Designing a minibinder against a group 1 truncated hemoglobin

A lone arginine projects from a helix in an otherwise histidine-rich site on our target, a group 1 truncated hemoglobin from an Acidobacteriota bacterium. The binder is an 89-residue helical miniprotein. Every structure and every effect on binding described here is computed, and none has been measured.

Target sequence: MTHPVGTSLYARLGGYDALAAAVDDLLPRLQGDPQIGAYWKGHNTHTKARGRQMVLDFFVQALGGPAVYHGLDMKTAHHGLGITESDWAVMEGHAVAVLDKFGIQGREREEFLAAAASLKGDIVQGH

Starting binder: MSENDRKMQEFREKYKNNPEFLAIFDRAVDEFAFGPFNLYLLVRIVEEAIKHGIKIDAEKVLEELKELFILPPGQEEIPEEIKKKLLGQ

Backbone model:
């Protein structure tokens, strides 16, 4: 369904429930990935649930929605982990798969991927 | 119950009589839960406990936190400079 010109990317992607569904699809893909899943090895049921909500809050806020992310900035949150360009590419591949699954195309797809790419410099630190 | 769930339950039982410490622990874990845990989580917990005058064995707690949170490769050991700063308060 079309939406008004000038609405946030959040609204154009379908609002809170749509983003929650996308995040709920994405996180298991990352956490179960044979290359990058190791980064979540120390999490438990509780911290995965908290992390899921924080990721959702981050994306809702970043895309112009009504949530407030209260966690660490991306550079601090990923400092010292040694996340490589290859790790980033794996994460990006999963993000693309989620966009494909949810039928996100055109301008909304391009804007989402650009927003994600803008975080890369704060996240990738690997040598 | 996963292995990490069991570890958390045991850790919380160990510190059940120190609720001020557990409050600091919970706030820090919530703050760091966005992504992969890193050694700065462990440092944050101990630093905040010391800052607020909460009685803990800082070196023992640091080691227990390392076992509780499986840190990524290259962060399995807390640098001596960080330990010295925390423990030499």
């Amino acid at each position: 369904m079309t939406h008004p010109v000038g609405t946030s990317l959040y609204a154009r992607l379908g609002g809170y429930d749509a983003l929650a569904a996308a995040v709920d699809d994405l996180l298991p893909r990352l956490q179960g990935d044979p290359q990058i899943g190791a980064y979540w090895k120390g999490h438990n049921t509780h911290t995965k649930a908290r992390g899921r909500q924080m990721v959702l809050d981050f994306f809702v806020q970043a895309l112009g929605g009504p949530a407030v992310y209260h966690g660490l900035d991306m550079k601090t949150a990923h400092h010292g982990l040694g996340i490589t360009e290859s790790d980033w590419a794996v994460m990006e591949g999963h993000a693309v798969a989620v966009l494909d699954k949810f039928g996100i195309q055109g301008r909304e797809r391009e804007e989402f991927l650009a927003a994600a790419a803008s975080l890369k410099g704060d996240i990738v630190q690997g040598h | 119950m996963s292995e990490n769930d069991r570890k958390m339950q045991e850790f919380r039982e160990k510190y059940k009589n120190n609720p001020e410490f557990l409050a600091i622990f919970d706030r820090a874990v919530d703050e760091f839960a966005f992504g992969p845990f890193n050694l700065y989580l462990l440092v944050r917990i101990v630093e905040e406990a010391i800052k607020h005058g909460i009685k803990i064995d800082a070196e023992k707690v640091l080691e227990e936190l390392k076992e509780l949170f499986i840190l990524p490769p290259g962060q399995e050991e807390i640098p001596e400079e960080i330990k010295k700063k925390l423990l030499g308060q």

Each candidate makes substitutions in the best binder so far, called the incumbent, and is compared with it.

Candidate 1. We change D to P at position 5 and Y to F at position 40. Binder D5, in helix 1, hydrogen-bonds to the side chain and backbone of target T45, while Y40, in helix 3, hydrogen-bonds to target H79. The pair is predicted to be strongly deleterious, and no reliable complex emerges. Both substitutions remove hydrogen-bonding groups, and proline may also distort the helix, so either could be responsible.

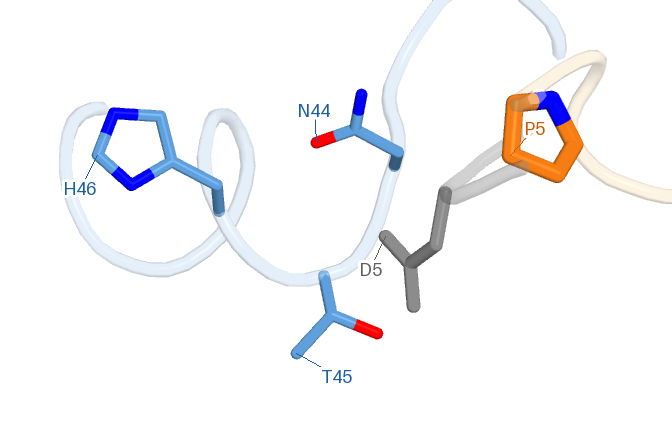
D to P at position 5 beside target N44, T45 and H46, with the old side chain gray, the new one orange and target residues blue. The close-ups each come from a single predicted structure, whose polar contacts are dashed; a bond that most other predictions lack is treated as absent in the text.

Candidate 2. The substitutions are E to K at position 31 and F to V at position 32, both helix 2 residues that rest against target L72. The effect is predicted to be neutral, and the incumbent stays. Both replacements still reach L72, and K31 adds contact with target G71 and a hydrogen bond to the H70 backbone. This patch seems tolerant of changes in charge and size.

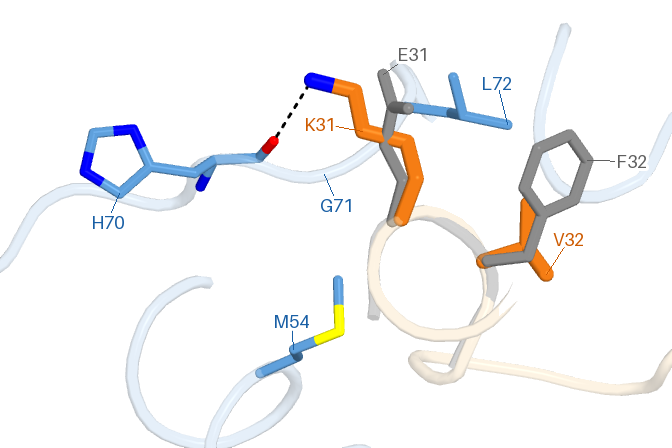
E to K at position 31 and F to V at position 32, near target H70, G71 and L72.

Candidate 3. Here we make N to D at position 17 and F to P at position 34, both in loops. Binder N17 has no lasting partner, whereas F34 nestles among target M54, V55, F58, Y69, M74 and H78. The candidate underperforms badly in silico and cannot be placed with confidence. Loss of the ring is the likelier cause, since proline could hardly fill that largely hydrophobic pocket.

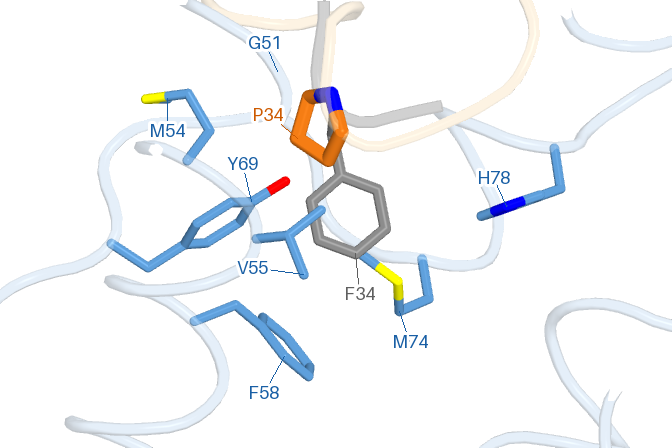
F to P at position 34 among target M54, V55, F58, Y69, M74 and H78.

Candidate 4. We substitute S to E at position 2, which makes no regular target contact, and Y to E at position 40, the partner of target H79. This candidate is predicted to bind better and becomes the incumbent. Binder E2 forms a salt bridge with target K48, and E40 lies against H79. Acidic side chains plausibly suit these lysine and histidine neighbours, but their contributions cannot be separated.

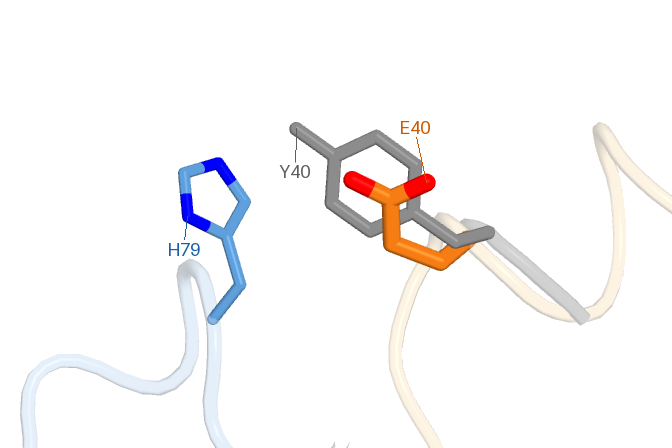
Y to E at position 40 beside target H79.

Candidate 5. Next come E to A at position 2 and D to N at position 5, whose original side chains bond to target K48 and T45 respectively. The result is expected to be a much weaker binder. The salt bridge disappears, although N5 keeps the hydrogen bonds to T45. Negative charge near the binder's N terminus may matter beyond hydrogen bonding alone.

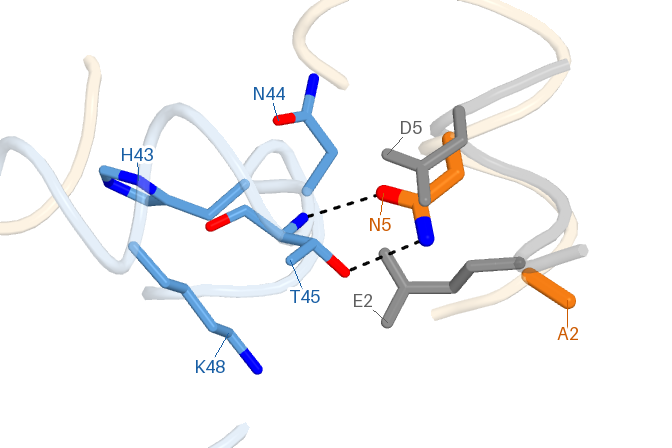
E to A at position 2 and D to N at position 5, near target N44, T45 and K48.

Candidate 6. D to P at position 5 is combined with N to Q at position 38. Binder D5 engages target T45, while loop residue N38 hydrogen-bonds to the backbone of target T76, A77 and H79 and touches L81. Together they are predicted to be very harmful, leaving no trustworthy pose. Glutamine's extra methylene may misplace the amide, but the proline could account for the loss by itself.

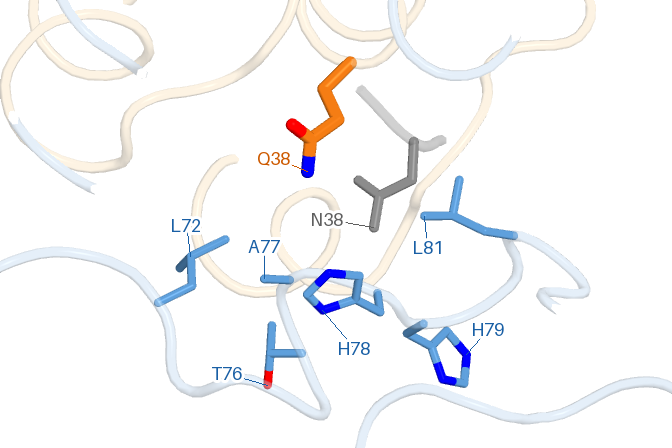
N to Q at position 38, overlaid on the earlier design's pose near target T76, A77, H79 and L81.

Candidate 7. The substitution is K to G at position 66, a helix 4 residue with no persistent target contact. It is predicted to be harmless but brings no gain, so the incumbent stands. The glycine also stays clear of the target, while binder Q75 settles against target G80. The lysine apparently contributes little to the interface.

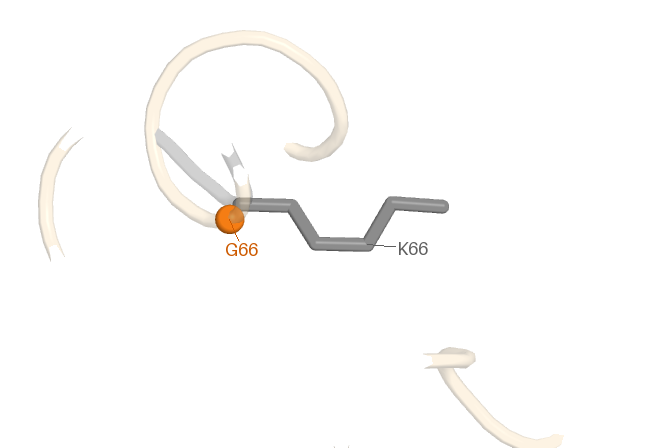
K to G at position 66, with no target residue close enough to draw.

Candidate 8. We try F to Q at position 32, which leans on target L72, with N to Q at position 38, which bonds to the backbone of target T76, A77 and H79. The candidate is predicted to bind far worse, with no dependable placement. Position 32 has tolerated valine and glutamine at 38 has now featured in two large losses, so suspicion falls on 38. A polar residue beside L72 could also be costly.

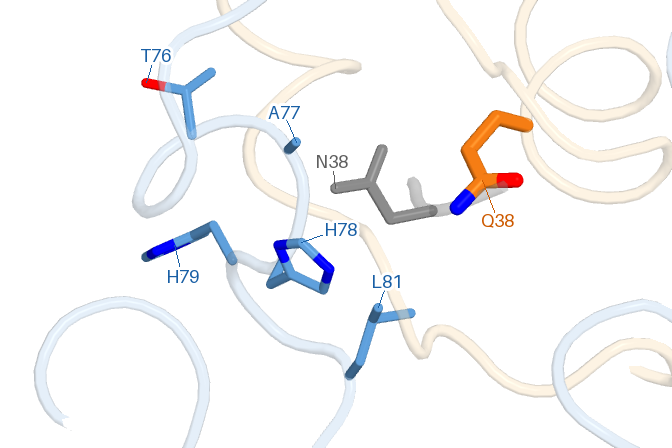
N to Q at position 38, superimposed on the earlier design's pose beside target T76, A77, H78 and H79.

Candidate 9. This one carries D to H at position 5 and L to H at position 68. Binder D5 bonds to target T45, and L68, in helix 4, only grazes target G42. In silico it underperforms severely, and the complex is too uncertain to interpret. A bulky imidazole is probably a poor stand-in for the small carboxylate, though position 68 may share the blame.

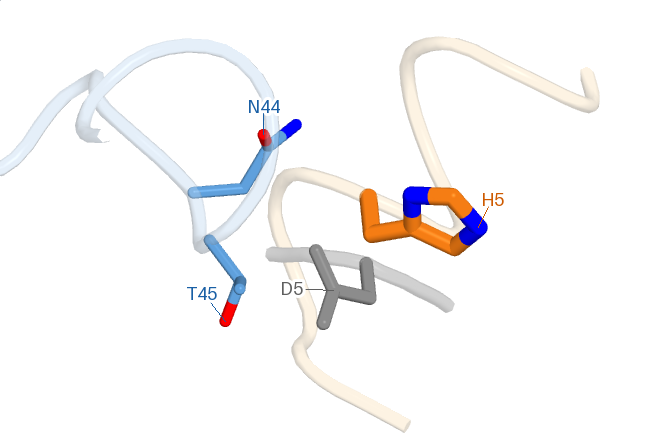
D to H at position 5 beside target N44 and T45.

Candidate 10. We make M to D at position 8 in helix 1 and V to S at position 29 in helix 2. The original residues just brush target N44 and T47 respectively. The pair is predicted to be beneficial and is carried forward. Binder D8 remains marginal and S29 has no stable partner, but A33 now meets target T47. A smaller neighbour may let helix 2 sit closer, although the contacts do not establish a cause.

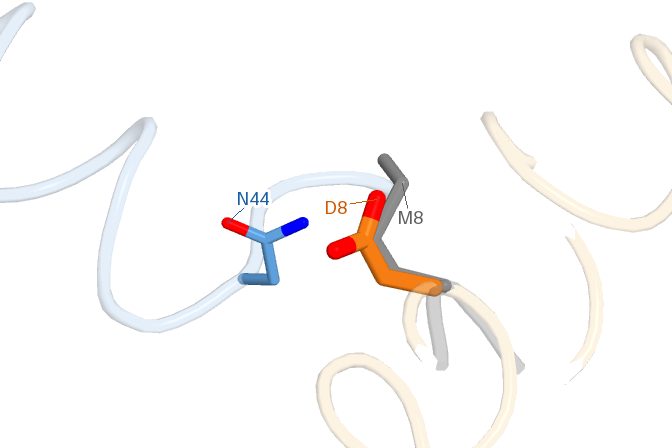
M to D at position 8 beside target N44.

Candidate 11. Helix 2 receives D to E at position 30 and A to M at position 33. Binder D30 hydrogen-bonds to target H46 and lies along R50, and A33 fits against target T47 and R50. This candidate is expected to be a weaker binder. E30 forms a salt bridge with R50 but loses H46, M33 keeps the alanine's partners, and binder N38 loses its bonds to target T76 and H79. Longer side chains may nudge the binder out of register.

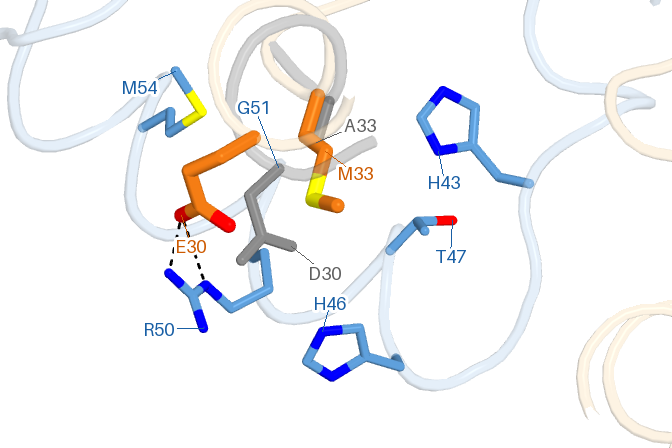
D to E at position 30 and A to M at position 33, near target H46, T47 and R50.

Candidate 12. We change A to K at position 58, a helix 4 residue that does not engage the target. The candidate outperforms the incumbent in silico and replaces it. The lysine finds no partner either. Elsewhere, binder N4 and L68 gain contact with target G42, and target H78 shifts its contact from binder F34 to P36. The effect is presumably indirect, and these small rearrangements do not explain it.

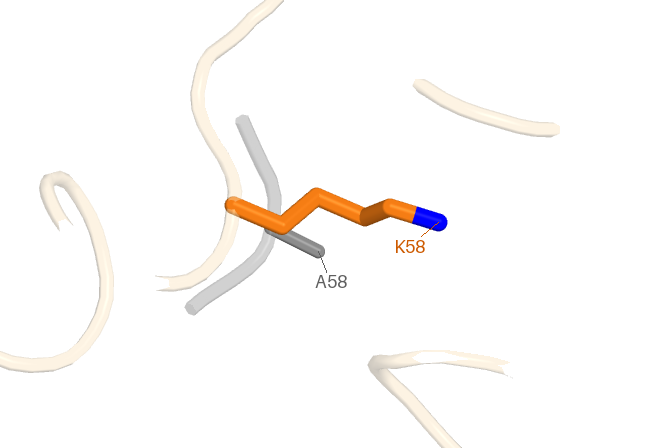
A to K at position 58, with no target residue within drawing range.

Candidate 13. The substitutions are A to E at position 33, next to target T47 and R50, and F to T at position 34, in the hydrophobic pocket. They are predicted to be highly deleterious. Binder E33 only skims the target. T34 touches target M54 and hydrogen-bonds to Y69, but no longer reaches V55, F58 or M74. A polar bond probably cannot repay an underfilled pocket, and the glutamate may add to the cost.

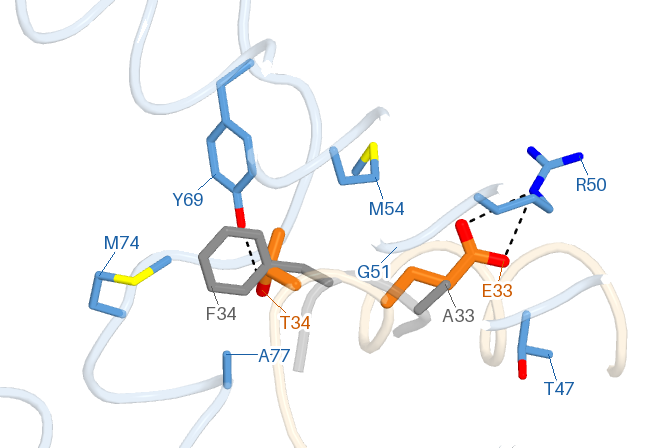
A to E at position 33 and F to T at position 34, near target T47, R50, M54 and Y69.

Candidate 14. We substitute F to N at position 69, a loop residue whose backbone hydrogen-bonds to target K41. The binder is predicted to bind worse. N69 still touches K41, but the hydrogen bond is gone, as is the contact between binder L68 and target G42. The ring may help hold this stretch of backbone in position.

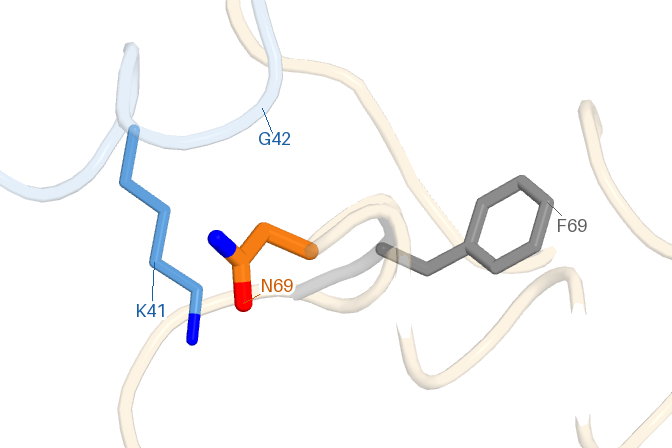
F to N at position 69 near target K41 and G42, with the old binder overlaid on the new pose.

Candidate 15. D to S at position 5 accompanies P to G at position 36. Binder D5 bonds to target T45, and loop residue P36 sits against target Y39, H78 and L81. A far weaker binder is expected. S5 makes only glancing contacts, and G36 trades the proline's packing for a backbone hydrogen bond with target A77. Both a lost polar anchor and a more flexible loop could contribute.

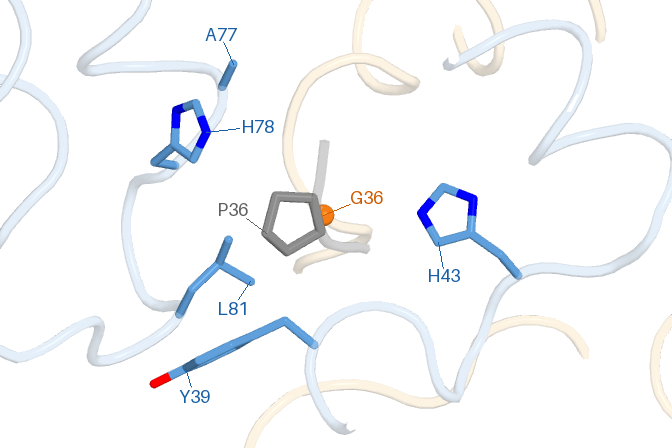
P to G at position 36 among target Y39, A77, H78 and L81.

Candidate 16. We pair A to E at position 33, against target T47 and R50, with E to R at position 67, a helix 4 residue in faint contact with target K41. The combination is predicted to be very harmful. Binder E33 retains both neighbours without forming a salt bridge, and R67 leaves the target. Crowding at 33 would fit every larger residue tried there, although R67 may also be repelled by K41.

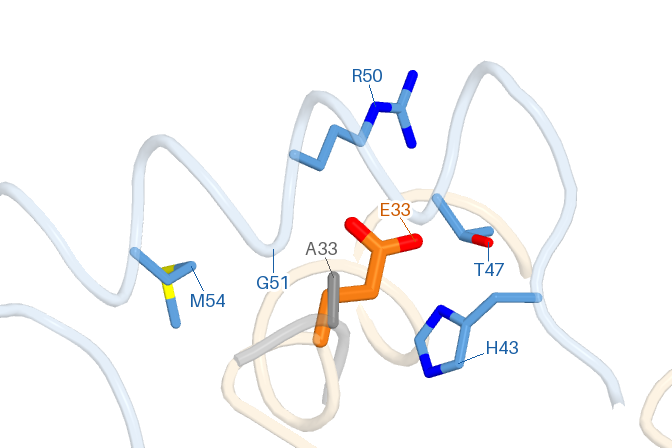
A to E at position 33 near target H43, T47 and R50.

Candidate 17. The substitution is F to Q at position 37, where the binder's loop lays a ring across target G42, H43 and T47. This candidate underperforms by a wide margin in silico. Q37 keeps only H43, and neighbouring N38 loses its bond to target T76. With no second substitution involved, the loss belongs to this position, probably because a flexible amide cannot cover the surface as a flat ring does.

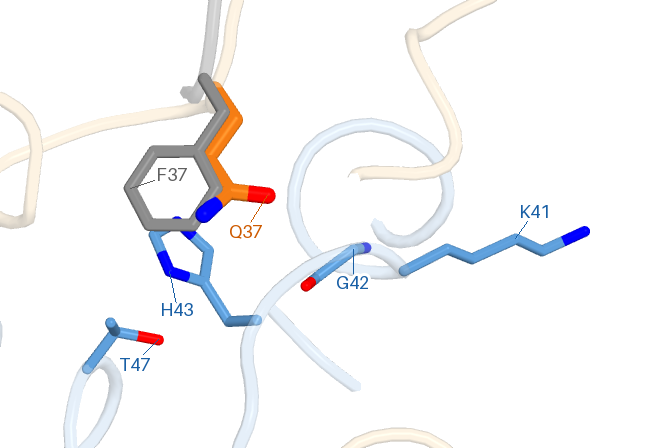
F to Q at position 37 beside target G42, H43 and T47.

Candidate 18. We make E to I at position 2 and E to N at position 40. In the incumbent, E2 now only brushes target T45, while E40 hydrogen-bonds to target H79. The pair is predicted to be deleterious. Binder I2 has no consistent contact, and N40 scarcely reaches H79. The shorter side chain and the loss of negative charge are both plausible causes.

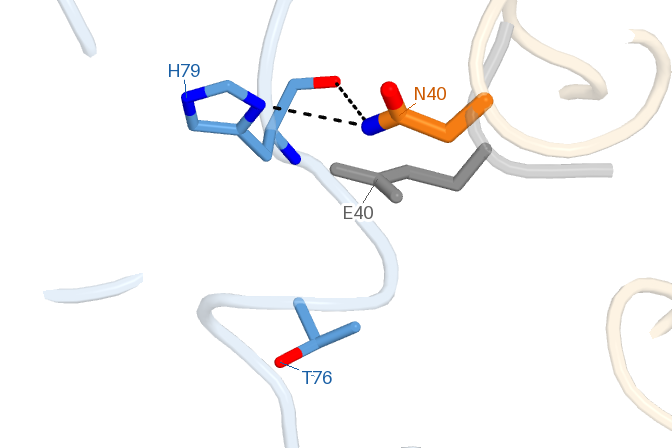
E to N at position 40 near target T76 and H79.

The best design overall is candidate 12, which is predicted to bind far better than the start and has a confidently modelled interface. It carries S to E at position 2, M to D at position 8, V to S at position 29, Y to E at position 40 and A to K at position 58.

Final binder: MEENDRKDQEFREKYKNNPEFLAIFDRASDEFAFGPFNLELLVRIVEEAIKHGIKIDKEKVLEELKELFILPPGQEEIPEEIKKKLLGQ

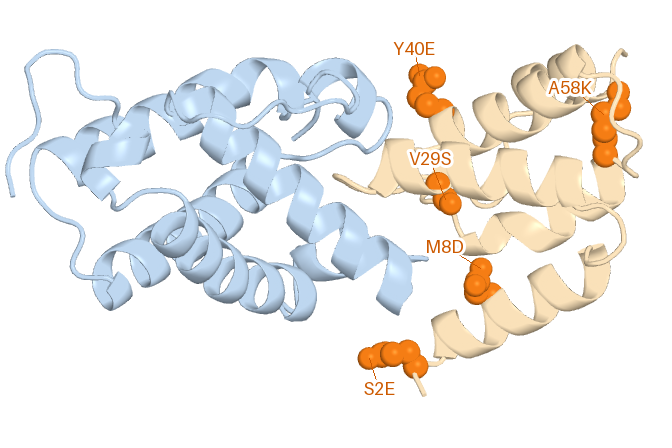
The final complex, with the target pale blue, the binder pale orange and side chains that differ from the start as orange spheres.

The predictions favor an intact central binder loop. Position 34 should offer a large hydrophobic ring to target M54, V55, F58, Y69 and M74, and position 37 a ring across target G42, H43 and T47. Proline at 36 suits target Y39, H78 and L81, and asparagine at 38 fits the backbone of target T76, A77 and H79. Phenylalanine at 69 appears to support the backbone bond to target K41. Only the preferences at 37 and 69 rest on single substitutions.

Around that loop, the predictions favor aspartate at 5 for target T45, aspartate at 30 for target H46 and R50, a small residue at 33, and glutamates at 2 and 40, the latter facing target H79. Positions 31, 32 and 66 allow some variation. They disfavor smaller or polar replacements for the contacting rings, longer side chains at 33 or 38, and loss of the acid at 5.